# Redesigning a nanobody against a helix-turn-helix domain

The target is a helix-turn-helix domain protein from Flavobacteriaceae.

Target sequence: MKSEIQLSVINIIRELRNDNDLSQAGFADIIGVSYGMIGNIESTKFSHKYTIEQLQKATQFFSFPFERLFMSELEASKNKREVIDLLIERIKIYDR

Starting nanobody, numbered sequentially along the chain: EVQLVESGGGLVQAGGSLRLSCVASGITLLNDNIAWYRQPPGNERDWVATINEVGIFYADSVKGRFTVSRDNAKNTLYLQMNSLEPEDTATYYCWDQQHKIWGQGTLVTVSS

Computed backbone of the complex, before any changes:
Amino acid sequence: MKSEIQLSVINIIRELRNDNDLSQAGFADIIGVSYGMIGNIESTKFSHKYTIEQLQKATQFFSFPFERLFMSELEASKNKREVIDLLIERIKIYDR
Amino acid sequence: EVQLVESGGGLVQAGGSLRLSCVASGITLLNDNIAWYRQPPGNERDWVATINEVGIFYADSVKGRFTVSRDNAKNTLYLQMNSLEPEDTATYYCWDQQHKIWGQGTLVTVSS
């Protein structure tokens, strides 16, 4: 089962994918995963999630701020130290 | 008004080359994520390539054959298509991610 933070991150990436008219297969090519992996990640039936490296590739492709995967726009607007500390905390939760 | 206009499509024999253009008006392409897509006859639109501030990305099916470039002075994106194959036959579209606009498309037909 995916955690709440994992589901939130996956939903953001899925919205970015859909907004750019990308199929799951097309997106798999972009981030370098097998053909069916995006379907498994986006499905509630499986526990698959993006690795941090895959999230970096995705956000670079979409020009989306990496920290916004893990925090709100308001949280991301704080000073750099606060944003970095919060990001580290939430990545730890995500990877559990 | 804001527009993307593709041109350069046509009929070409397999193994040939074409260069497509996507000219923007009403916006500047310089800072936007701009992409090429294609829609084969009777099929869904497929992603081809994207250029953004970090680099240029290509679908596996076109790597090594297609090249994206940009002329900022002309506000134009190019798609150089080499070693064309019949399966490259499609209407090619330009897409601007930030403004969420599509061009009208330009038809490429590759004959065997």
């Amino acid at each position: 089962m995916k955690s709440e933070i994992q589901l939130s991150v996956i939903n953001i990436i899925r919205e970015l994918r859909n907004d750019n008219d990308l199929s799951q297969a097309g997106f798999a090519d972009i981030i370098g995963v097998s053909y069916g992996m995006i379907g498994n990640i986006e499905s509630t039936k499986f526990s698959h999630k993006y690795t941090i490296e895959q999230l970096q590739k995705a956000t670079q492709f979409f020009s989306f701020p990496f920290e916004r995967l893990f925090m709100s726009e308001l949280e991301a607007s704080k000073n750099k130290r606060e944003v970095i500390d919060l990001l580290i905390e939430r990545i730890k939760i995500y990877d559990r | 008004e804001v527009q993307l206009v593709e041109s350069g499509g046509g009929l070409v024999q397999a193994g040939g080359s074409l260069r497509l253009s996507c000219v923007a008006s009403g916006i500047t392409l310089l800072n936007d994520n701009i992409a090429w897509y294609r829609q084969p006859p009777g099929n869904e639109r497929d992603w081809v390539a994207t250029i953004n501030e970090v680099g240029i990305f290509y679908a596996d099916s076109v790597k090594g054959r297609f090249t994206v470039s940009r002329d900022n002075a002309k506000n134009t994106l190019y798609l150089q298509m080499n070693s064309l194959e019949p399966e490259d036959t499609a209407t090619y579209y330009c897409w601007d991610q930030q403004h969420k606009i599509w061009g009208q498309g330009t038809l490429v037909t590759v004959s065997s």

Every structure below is a model, and every statement about how well a mutant binds is a computed prediction, not a laboratory measurement.

## K100N

Lys100 sits in the binder's CDR3, where its positive charge forms a salt bridge with the target's Asp19. The swap to asparagine keeps a polar side chain but removes the charge.

This mutant is predicted to bind much worse, so the working design stays as it is. The model does not settle on a reliable placement for Asn100, so its new contacts cannot be read. The likely reason is electrostatic: a neutral side chain cannot replace the salt bridge to Asp19.

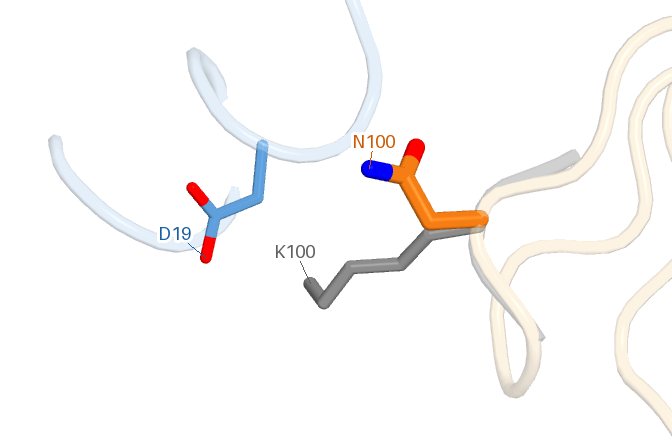
K100N beside the target's Asp19, with the old side chain in gray, the new one in orange and the target in blue, the variant being laid onto the earlier design's pose. Here and below, any dashes link polar atoms that lie close in one sampled model; some don't hold up in repeat predictions, and the text doesn't count them.

## F57W

Phe57, in CDR2, rests its ring against the target's Phe61. The swap to tryptophan exchanges one aromatic side chain for a larger one.

Computed binding goes up, and Trp57 enters the working design. The new side chain covers the target's Gln60 as well as Phe61. Elsewhere, binder Asn52 gains a hydrogen bond to the target's Ser63, while binder Tyr37 loses its packing against Asp21. The wider aromatic surface probably suits this patch better than the smaller ring of phenylalanine.

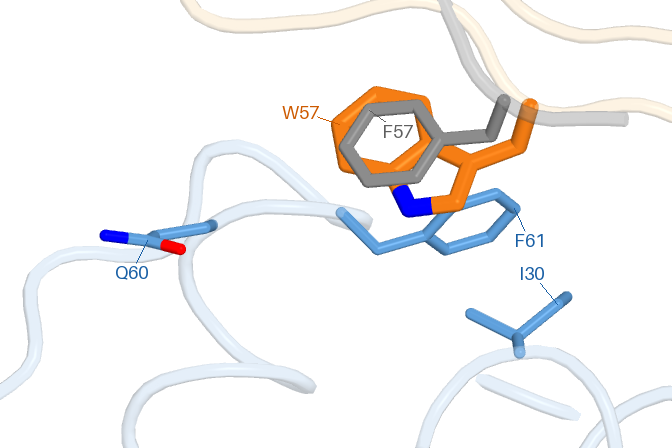
F57W beside the target's Ile30, Gln60 and Phe61.

## Q97Y

Gln97 lies in CDR3. It packs against the target's Asn20 and Phe62, and its side chain also hydrogen-bonds to the backbone of Phe62. Tyrosine offers a larger, aromatic side chain that still carries a polar group.

The modelled interface deteriorates, and Gln97 is kept. Tyr97 lies against Asp19 and Asn20 and no longer touches Phe62. Losing both the packing and the hydrogen bond at Phe62 is a plausible cause, since the bulkier ring seems to settle elsewhere.

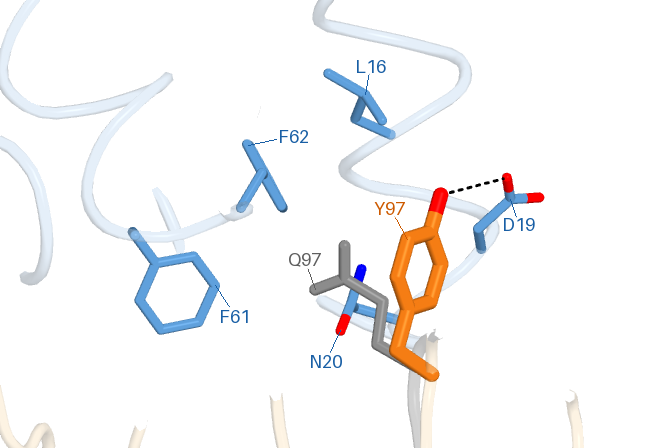
Q97Y beside the target's Leu16, Asp19, Asn20, Phe61 and Phe62.

## N33T, V54L and W95Y

This mutant combines three swaps. In CDR1, Asn33 hydrogen-bonds to the backbone of the target's Phe61 and Phe62 and to Ser63. In CDR2, Val54 packs on Gln60. In CDR3, Trp95 hydrogen-bonds to Asn20. They become threonine, leucine and tyrosine.

Together the swaps are predicted to be advantageous, and all three join the working design. Thr33 keeps only the bond to Ser63, and Leu54 still covers Gln60. Tyr95 keeps its hydrogen bond to Asn20 and now packs on that residue too. Among the unchanged binder residues, Tyr37 packs on Asp21 again, Arg45 forms a salt bridge with Asp21, and Trp47 reaches Gly26. The added contacts may outweigh the bonds lost at position 33, but this mutant alone cannot show which swap matters.

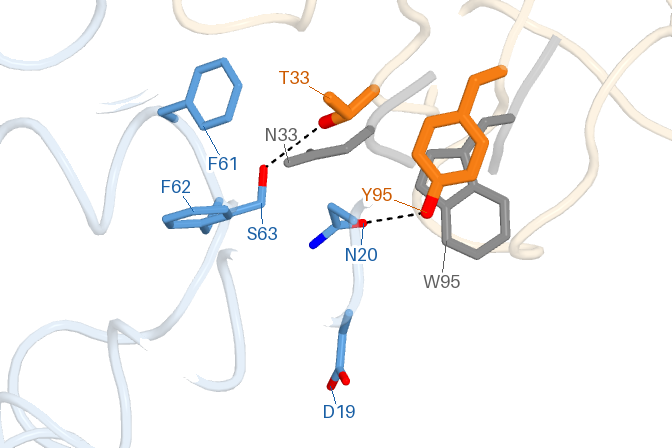
N33T and W95Y beside the target's Asp19, Asn20, Phe61, Phe62 and Ser63.

## Y95E

Tyr95, in CDR3, both hydrogen-bonds to the target's Asn20 and packs against it. Glutamate replaces the aromatic ring with a shorter, negatively charged side chain.

The swap is predicted to destabilize the complex severely, so Tyr95 remains. Glu95 has no dependable position in the model, which leaves its contacts unknown. One likely factor is that glutamate has no ring with which to maintain the packing on Asn20.

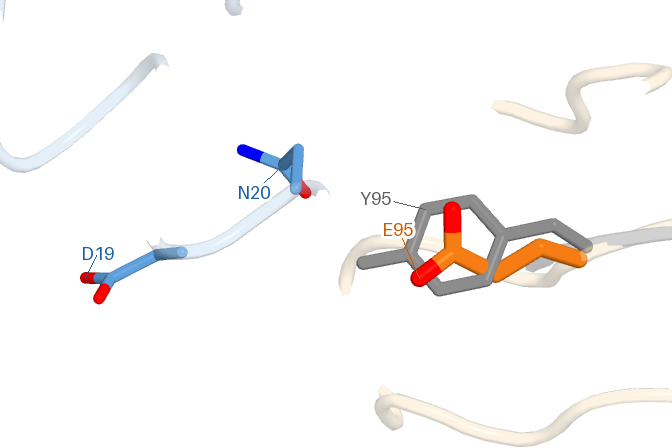
Y95E beside the target's Asp19 and Asn20, with the variant laid onto the earlier design's pose.

## W57M

Trp57 in CDR2 covers the target's Gln60 and Phe61. Methionine is also hydrophobic, but it is slim and flexible instead of flat and aromatic.

Computed binding drops sharply, and the working design keeps Trp57. Yet Met57 still touches Gln60 and Phe61, and it adds the target's Lys57. Binder Gln97 and Lys100 also gain hydrogen bonds, to Asn20 and to the backbone of Asp19. Against this, Thr33 loses its bond to Ser63, and Tyr37 loses both its bond to the backbone of Asn20 and its packing on Asp21. The local contacts alone do not explain so large a drop; the loss of a broad aromatic surface may contribute.

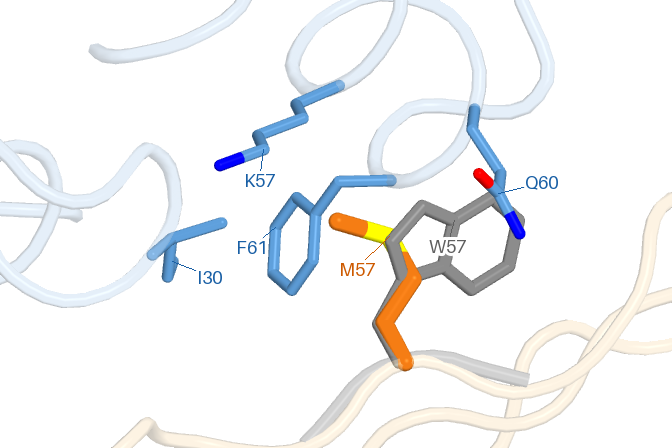
W57M beside the target's Ile30, Lys57, Gln60 and Phe61, with the old binder laid onto the new pose.

## Q97M

The next swap returns to CDR3. Gln97 packs on the target's Asn20, and its side chain hydrogen-bonds to the backbone of Phe62. Methionine is similar in length but cannot make that hydrogen bond.

This mutant is predicted to bind better, and Met97 is carried forward. Its side chain packs on Asn20, Phe61 and Phe62. The gain probably comes from placing a flexible hydrophobic side chain against two hydrophobic rings, which appears to be worth more here than the lost hydrogen bond.

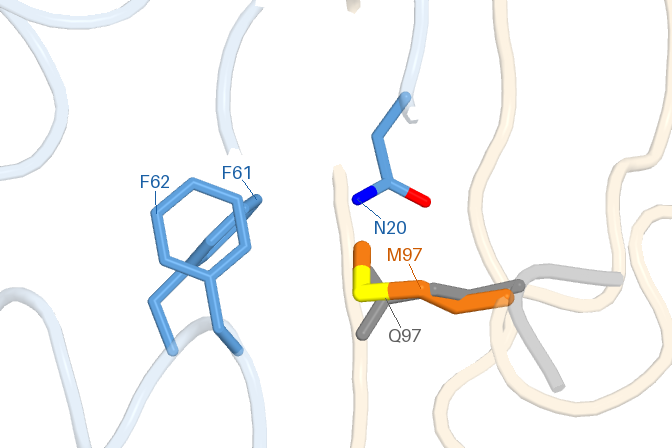
Q97M beside the target's Asn20, Phe61 and Phe62.

## W57F

In the working design, Trp57 packs on the target's Ile30, Gln60 and Phe61. This swap restores the starting design's phenylalanine, now in the company of the changes accepted since.

The prediction is strongly damaging, and Trp57 stays. Phe57 still packs on Ile30 and Phe61 but leaves Gln60. Nearby, Thr33 loses its bond to Ser63, Trp47 its packing on Phe61, and Asn52 its bond to the backbone of Gln60. Phenylalanine is probably too small to cover the whole patch.

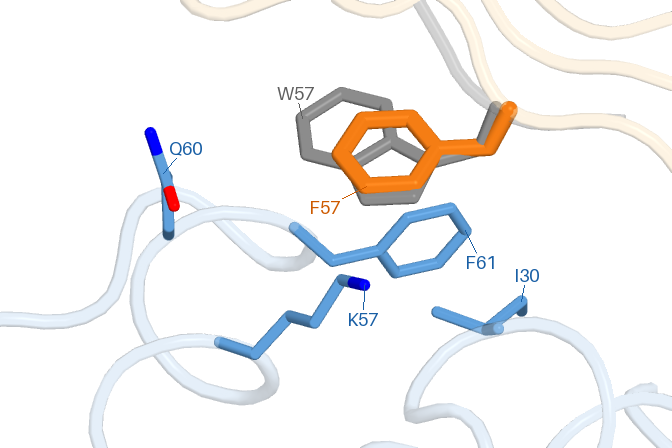
W57F beside the target's Ile30, Lys57, Gln60 and Phe61.

## L29F, L30K and I56L

Leu29 and Leu30 sit in CDR1 and Ile56 in CDR2. None of them has a lasting contact with the target. The mutant makes all three swaps at once: a larger ring, a positive charge and a reshaped hydrophobic side chain.

The combination is predicted to be tolerated, with no real change in binding, and it is not carried forward. The new side chains make no steady contact either. That fits positions lying outside the modelled interface.

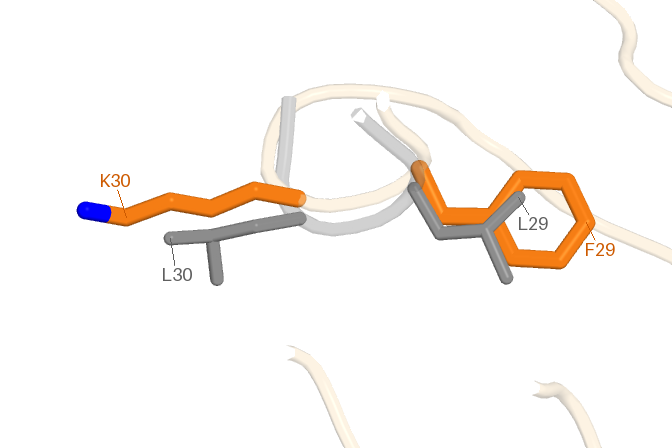
L29F and L30K in the binder's CDR1, with no target residue close enough to be drawn.

## Q98S

Gln98, in CDR3, makes only a slight contact with the target's Ser63. Serine is shorter but still polar.

Computed binding stays about level, and the working design retains Gln98. Ser98 makes no steady contact with the target. So little was touching before that its loss would be expected to cost little.

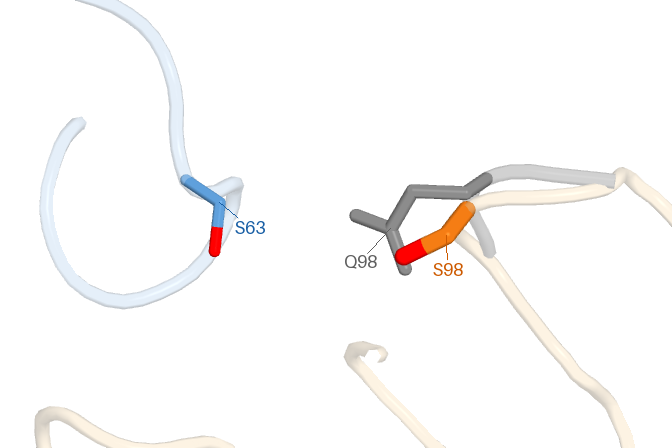
Q98S beside the target's Ser63.

## E53T

Glu53 is a CDR2 residue without a steady target contact, even though its neighbors take part in the interface. Threonine removes its negative charge and shortens the side chain.

The swap is predicted to be neutral, and Glu53 is kept. Thr53 makes no steady contact either, so the model suggests that this side chain matters little to binding, with or without its charge.

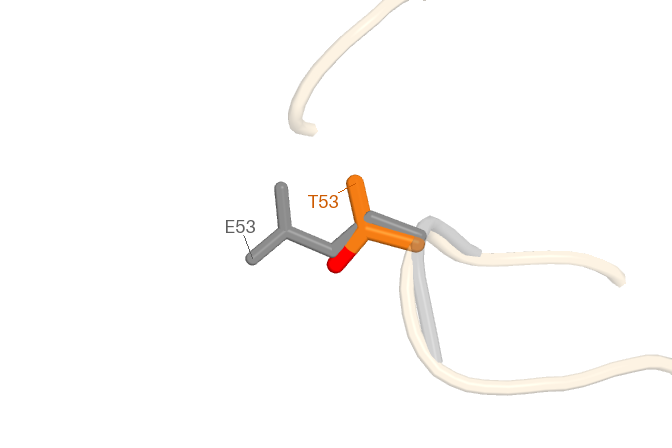
E53T in the binder's CDR2, with no target residue close enough to be drawn.

## T50I, N52G and L54Y

Three CDR2 residues change together. Thr50 packs on the target's Phe61. Asn52 hydrogen-bonds to the backbone of Gln60 and Phe61 and to Ser63. Leu54 packs on Gln60. Their replacements are isoleucine, glycine and tyrosine.

The modelled interface deteriorates greatly, and none of the three is kept. Ile50 still packs on Phe61 and Tyr54 on Gln60, but Gly52 touches nothing steadily. The binder's Asp46, Trp47 and Asp60 gain hydrogen bonds to Ser23, the backbone of Gly26 and Tyr35. Meanwhile Thr33 loses Ser63, Trp47 loses Phe61 and Trp57 loses Gln60. Glycine has no side chain to replace asparagine's hydrogen bonds, which is a likely contributor, though the swaps are not separated.

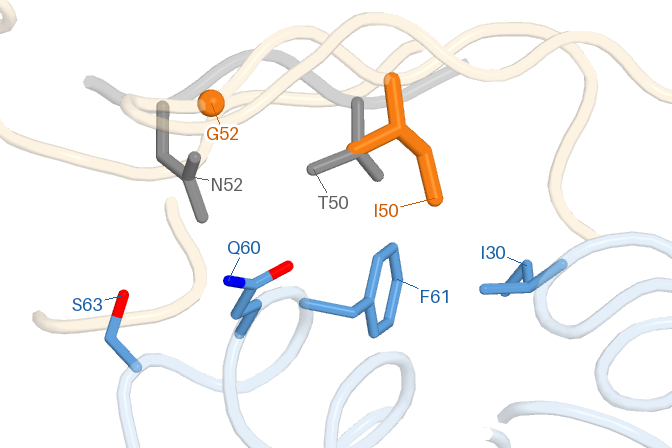
T50I and N52G beside the target's Ile30, Gln60, Phe61 and Ser63.

## L30K

Here one of the earlier CDR1 swaps is made alone. Leu30 has no steady contact with the target, and lysine replaces its hydrophobic side chain with a long, charged one.

Predicted binding is essentially unchanged, and Leu30 stays in the working design. Lys30 finds no steady partner on the target, so its new charge probably has little to act on.

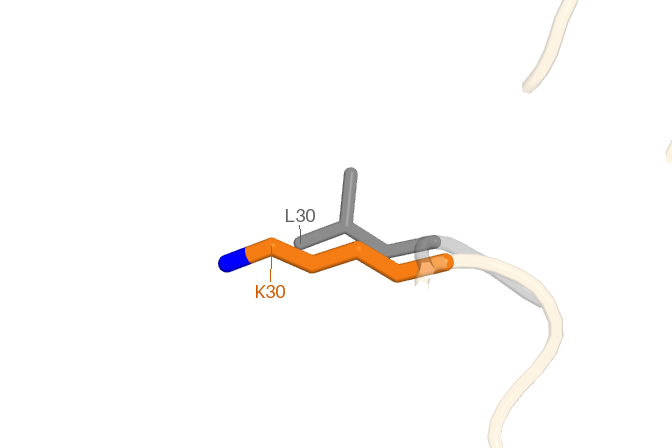
L30K in the binder's CDR1, with no target residue close enough to be drawn.

## N52S, Y95R and K100R

This mutant changes CDR2 and CDR3 together. Asn52 hydrogen-bonds to the backbone of Gln60 and Phe61 and to Ser63. Tyr95 bonds to and packs on Asn20. Lys100, which held a salt bridge in the starting design, now only grazes Asp19 and Asn20. The new residues are serine, arginine and arginine.

The combination is predicted to be severely damaging, and the working design is untouched. The model gives no trustworthy placement for any of the three new side chains. Replacing the ring of Tyr95 may well hurt, but the result cannot be assigned to one swap.

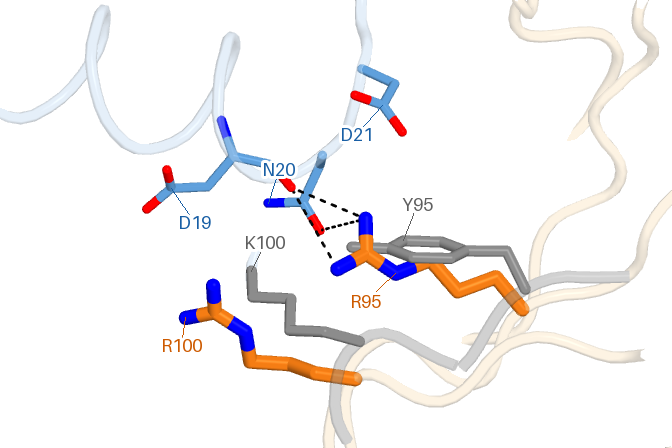
Y95R and K100R beside the target's Asp19, Asn20 and Asp21.

## Y95W

Position 95 is now tested alone with the residue it had at the start. Tyr95 both hydrogen-bonds to Asn20 and packs on it; tryptophan is aromatic too, but larger.

The mutant is predicted to bind much worse, and Tyr95 stays. Trp95 keeps the hydrogen bond to Asn20 but loses the packing, and binder Arg45 loses its salt bridge with Asp21. The larger ring system probably fits less well here. The result also hints that tyrosine helped in the earlier triple mutant, although the surrounding design has changed since then.

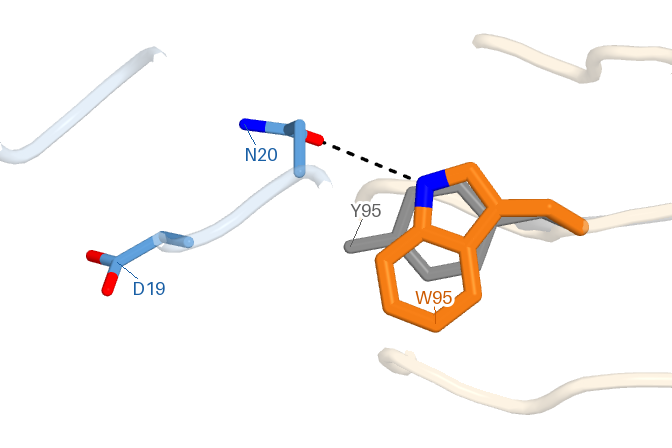
Y95W beside the target's Asp19 and Asn20.

## A59F

Ala59 lies at the end of CDR2 and just grazes the target's Asp29. Phenylalanine puts a large aromatic ring where there was only a methyl group.

Computed binding goes down, and Ala59 is retained. Phe59 does pack on Gly26 and Asp29, but the neighboring binder residue Asp60 loses its own packing on Asp29. The added bulk may crowd this edge of the interface, so extra contact does not translate into better predicted binding.

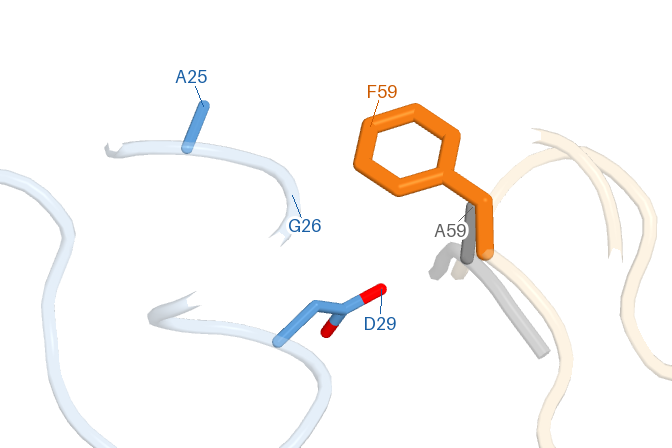
A59F beside the target's Ala25, Gly26 and Asp29.

## L54R, W57L and Y95N

Three contact residues change at once. Leu54 packs on the target's Gln60. Trp57 covers Ile30, Gln60 and Phe61. Tyr95 bonds to and packs on Asn20. They become arginine, leucine and asparagine.

The complex is predicted to be strongly destabilized, and all three swaps are dropped. The whole binder shifts in the model. Arg54 touches Gln60 and Ser63, Leu57 keeps Gln60 and Phe61, and Asn95 has no steady contact. Glu53 gains a bond to Ser63, while Thr33 loses its own bond there and Tyr37 loses Asn20 and Asp21. Two aromatic side chains disappear together, a plausible cause that this mutant cannot divide between them.

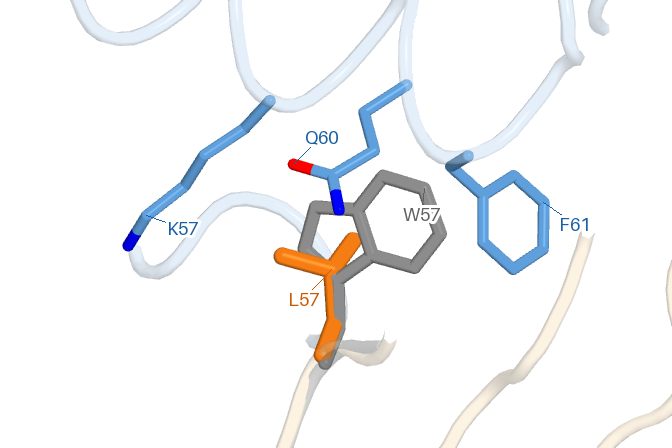
W57L beside the target's Lys57, Gln60 and Phe61, with the old binder laid onto the new pose.

## T33V, W57Y and M97F

This mutant touches all three CDRs. Thr33 hydrogen-bonds to Ser63, Trp57 packs on Ile30, Gln60 and Phe61, and Met97 packs on Asn20, Phe61 and Phe62. Valine, tyrosine and phenylalanine take their places.

Computed binding falls steeply, and the working design does not change. Val33 has no steady contact, Tyr57 packs only on Phe61, and Phe97 only on Asn20. The new side chains cover less of the target, which probably explains much of the fall, but the share of each swap is unknown.

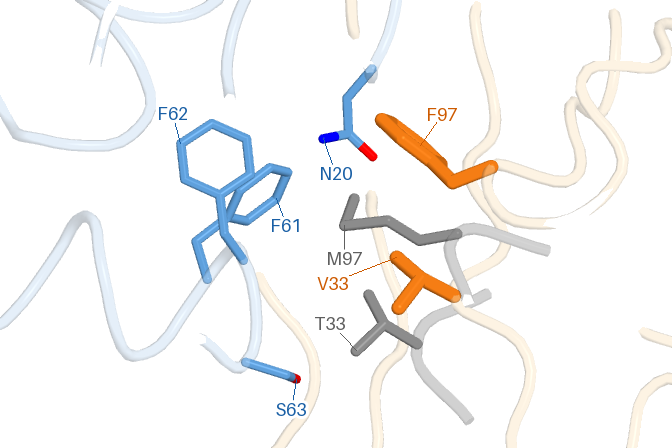
T33V and M97F beside the target's Asn20, Phe61, Phe62 and Ser63.

## Y95L

Tyr95 once more supplies both a hydrogen bond and packing at the target's Asn20. Leucine is hydrophobic but has neither an aromatic ring nor a polar group.

The swap is predicted to be highly damaging, and Tyr95 stays. Leu95 makes no steady contact with the target. Its purely hydrophobic side chain cannot hydrogen-bond to Asn20, which likely accounts for part of the loss.

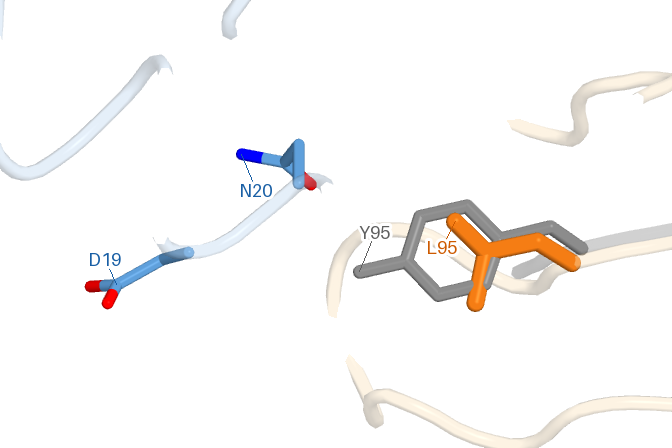
Y95L beside the target's Asp19 and Asn20.

## The final design

The best design overall carries N33T, V54L, F57W, W95Y and Q97M. It is predicted to bind much better than the starting nanobody, and the model is confident about its interface.

Final design: EVQLVESGGGLVQAGGSLRLSCVASGITLLNDTIAWYRQPPGNERDWVATINELGIWYADSVKGRFTVSRDNAKNTLYLQMNSLEPEDTATYYCYDMQHKIWGQGTLVTVSS

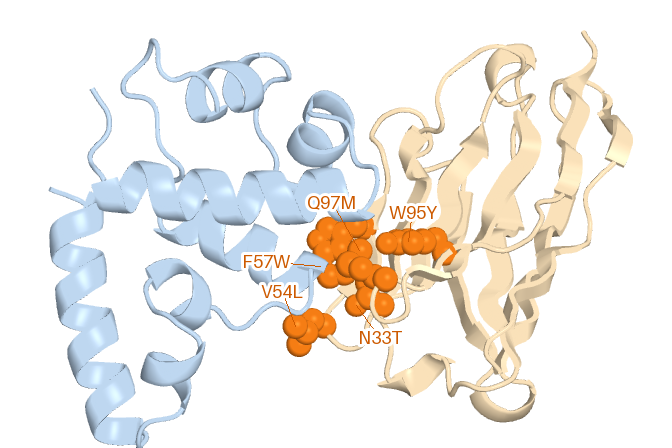
The whole final complex, with the target in pale blue, the binder in pale orange, and the side chains that differ from the start shown as orange spheres.

## What this target wants from a binder

The predictions favor a binder that covers the target's Phe61 and Phe62 with hydrophobic side chains while satisfying the polar groups around them.

Position 57 favors tryptophan. Phenylalanine and methionine are each predicted to be worse on their own, and leucine and tyrosine appear only in failing combinations. Position 97 favors methionine, which reaches both phenylalanines. Tyrosine does poorly there, and phenylalanine sits in a poor combination; both lose Phe62.

Position 95 favors tyrosine, which pairs a hydrogen bond with packing at Asn20. Glutamate, tryptophan and leucine all fail alone, so neither an aromatic ring nor a hydrophobic side chain is enough by itself.

Other preferences are less certain. Asn52 makes several hydrogen bonds, but its replacements were tested only alongside other swaps. Thr33 and Leu54 arrived in a successful group, so their separate value is unknown. A positive charge at position 100 mattered in the starting design, although its contact is weaker in the later model. The framework contacts from Tyr37, Arg45, Trp47 and Trp102 recur in the final model, but no swap tests them.

The predictions advise against shrinking Trp57, replacing Tyr95, or adding bulk at position 59. Positions 30, 53 and 98 tolerate the single swaps tried, so they offer freedom but no predicted gain. Above all, a side chain that touches more of the target is not always predicted to bind better.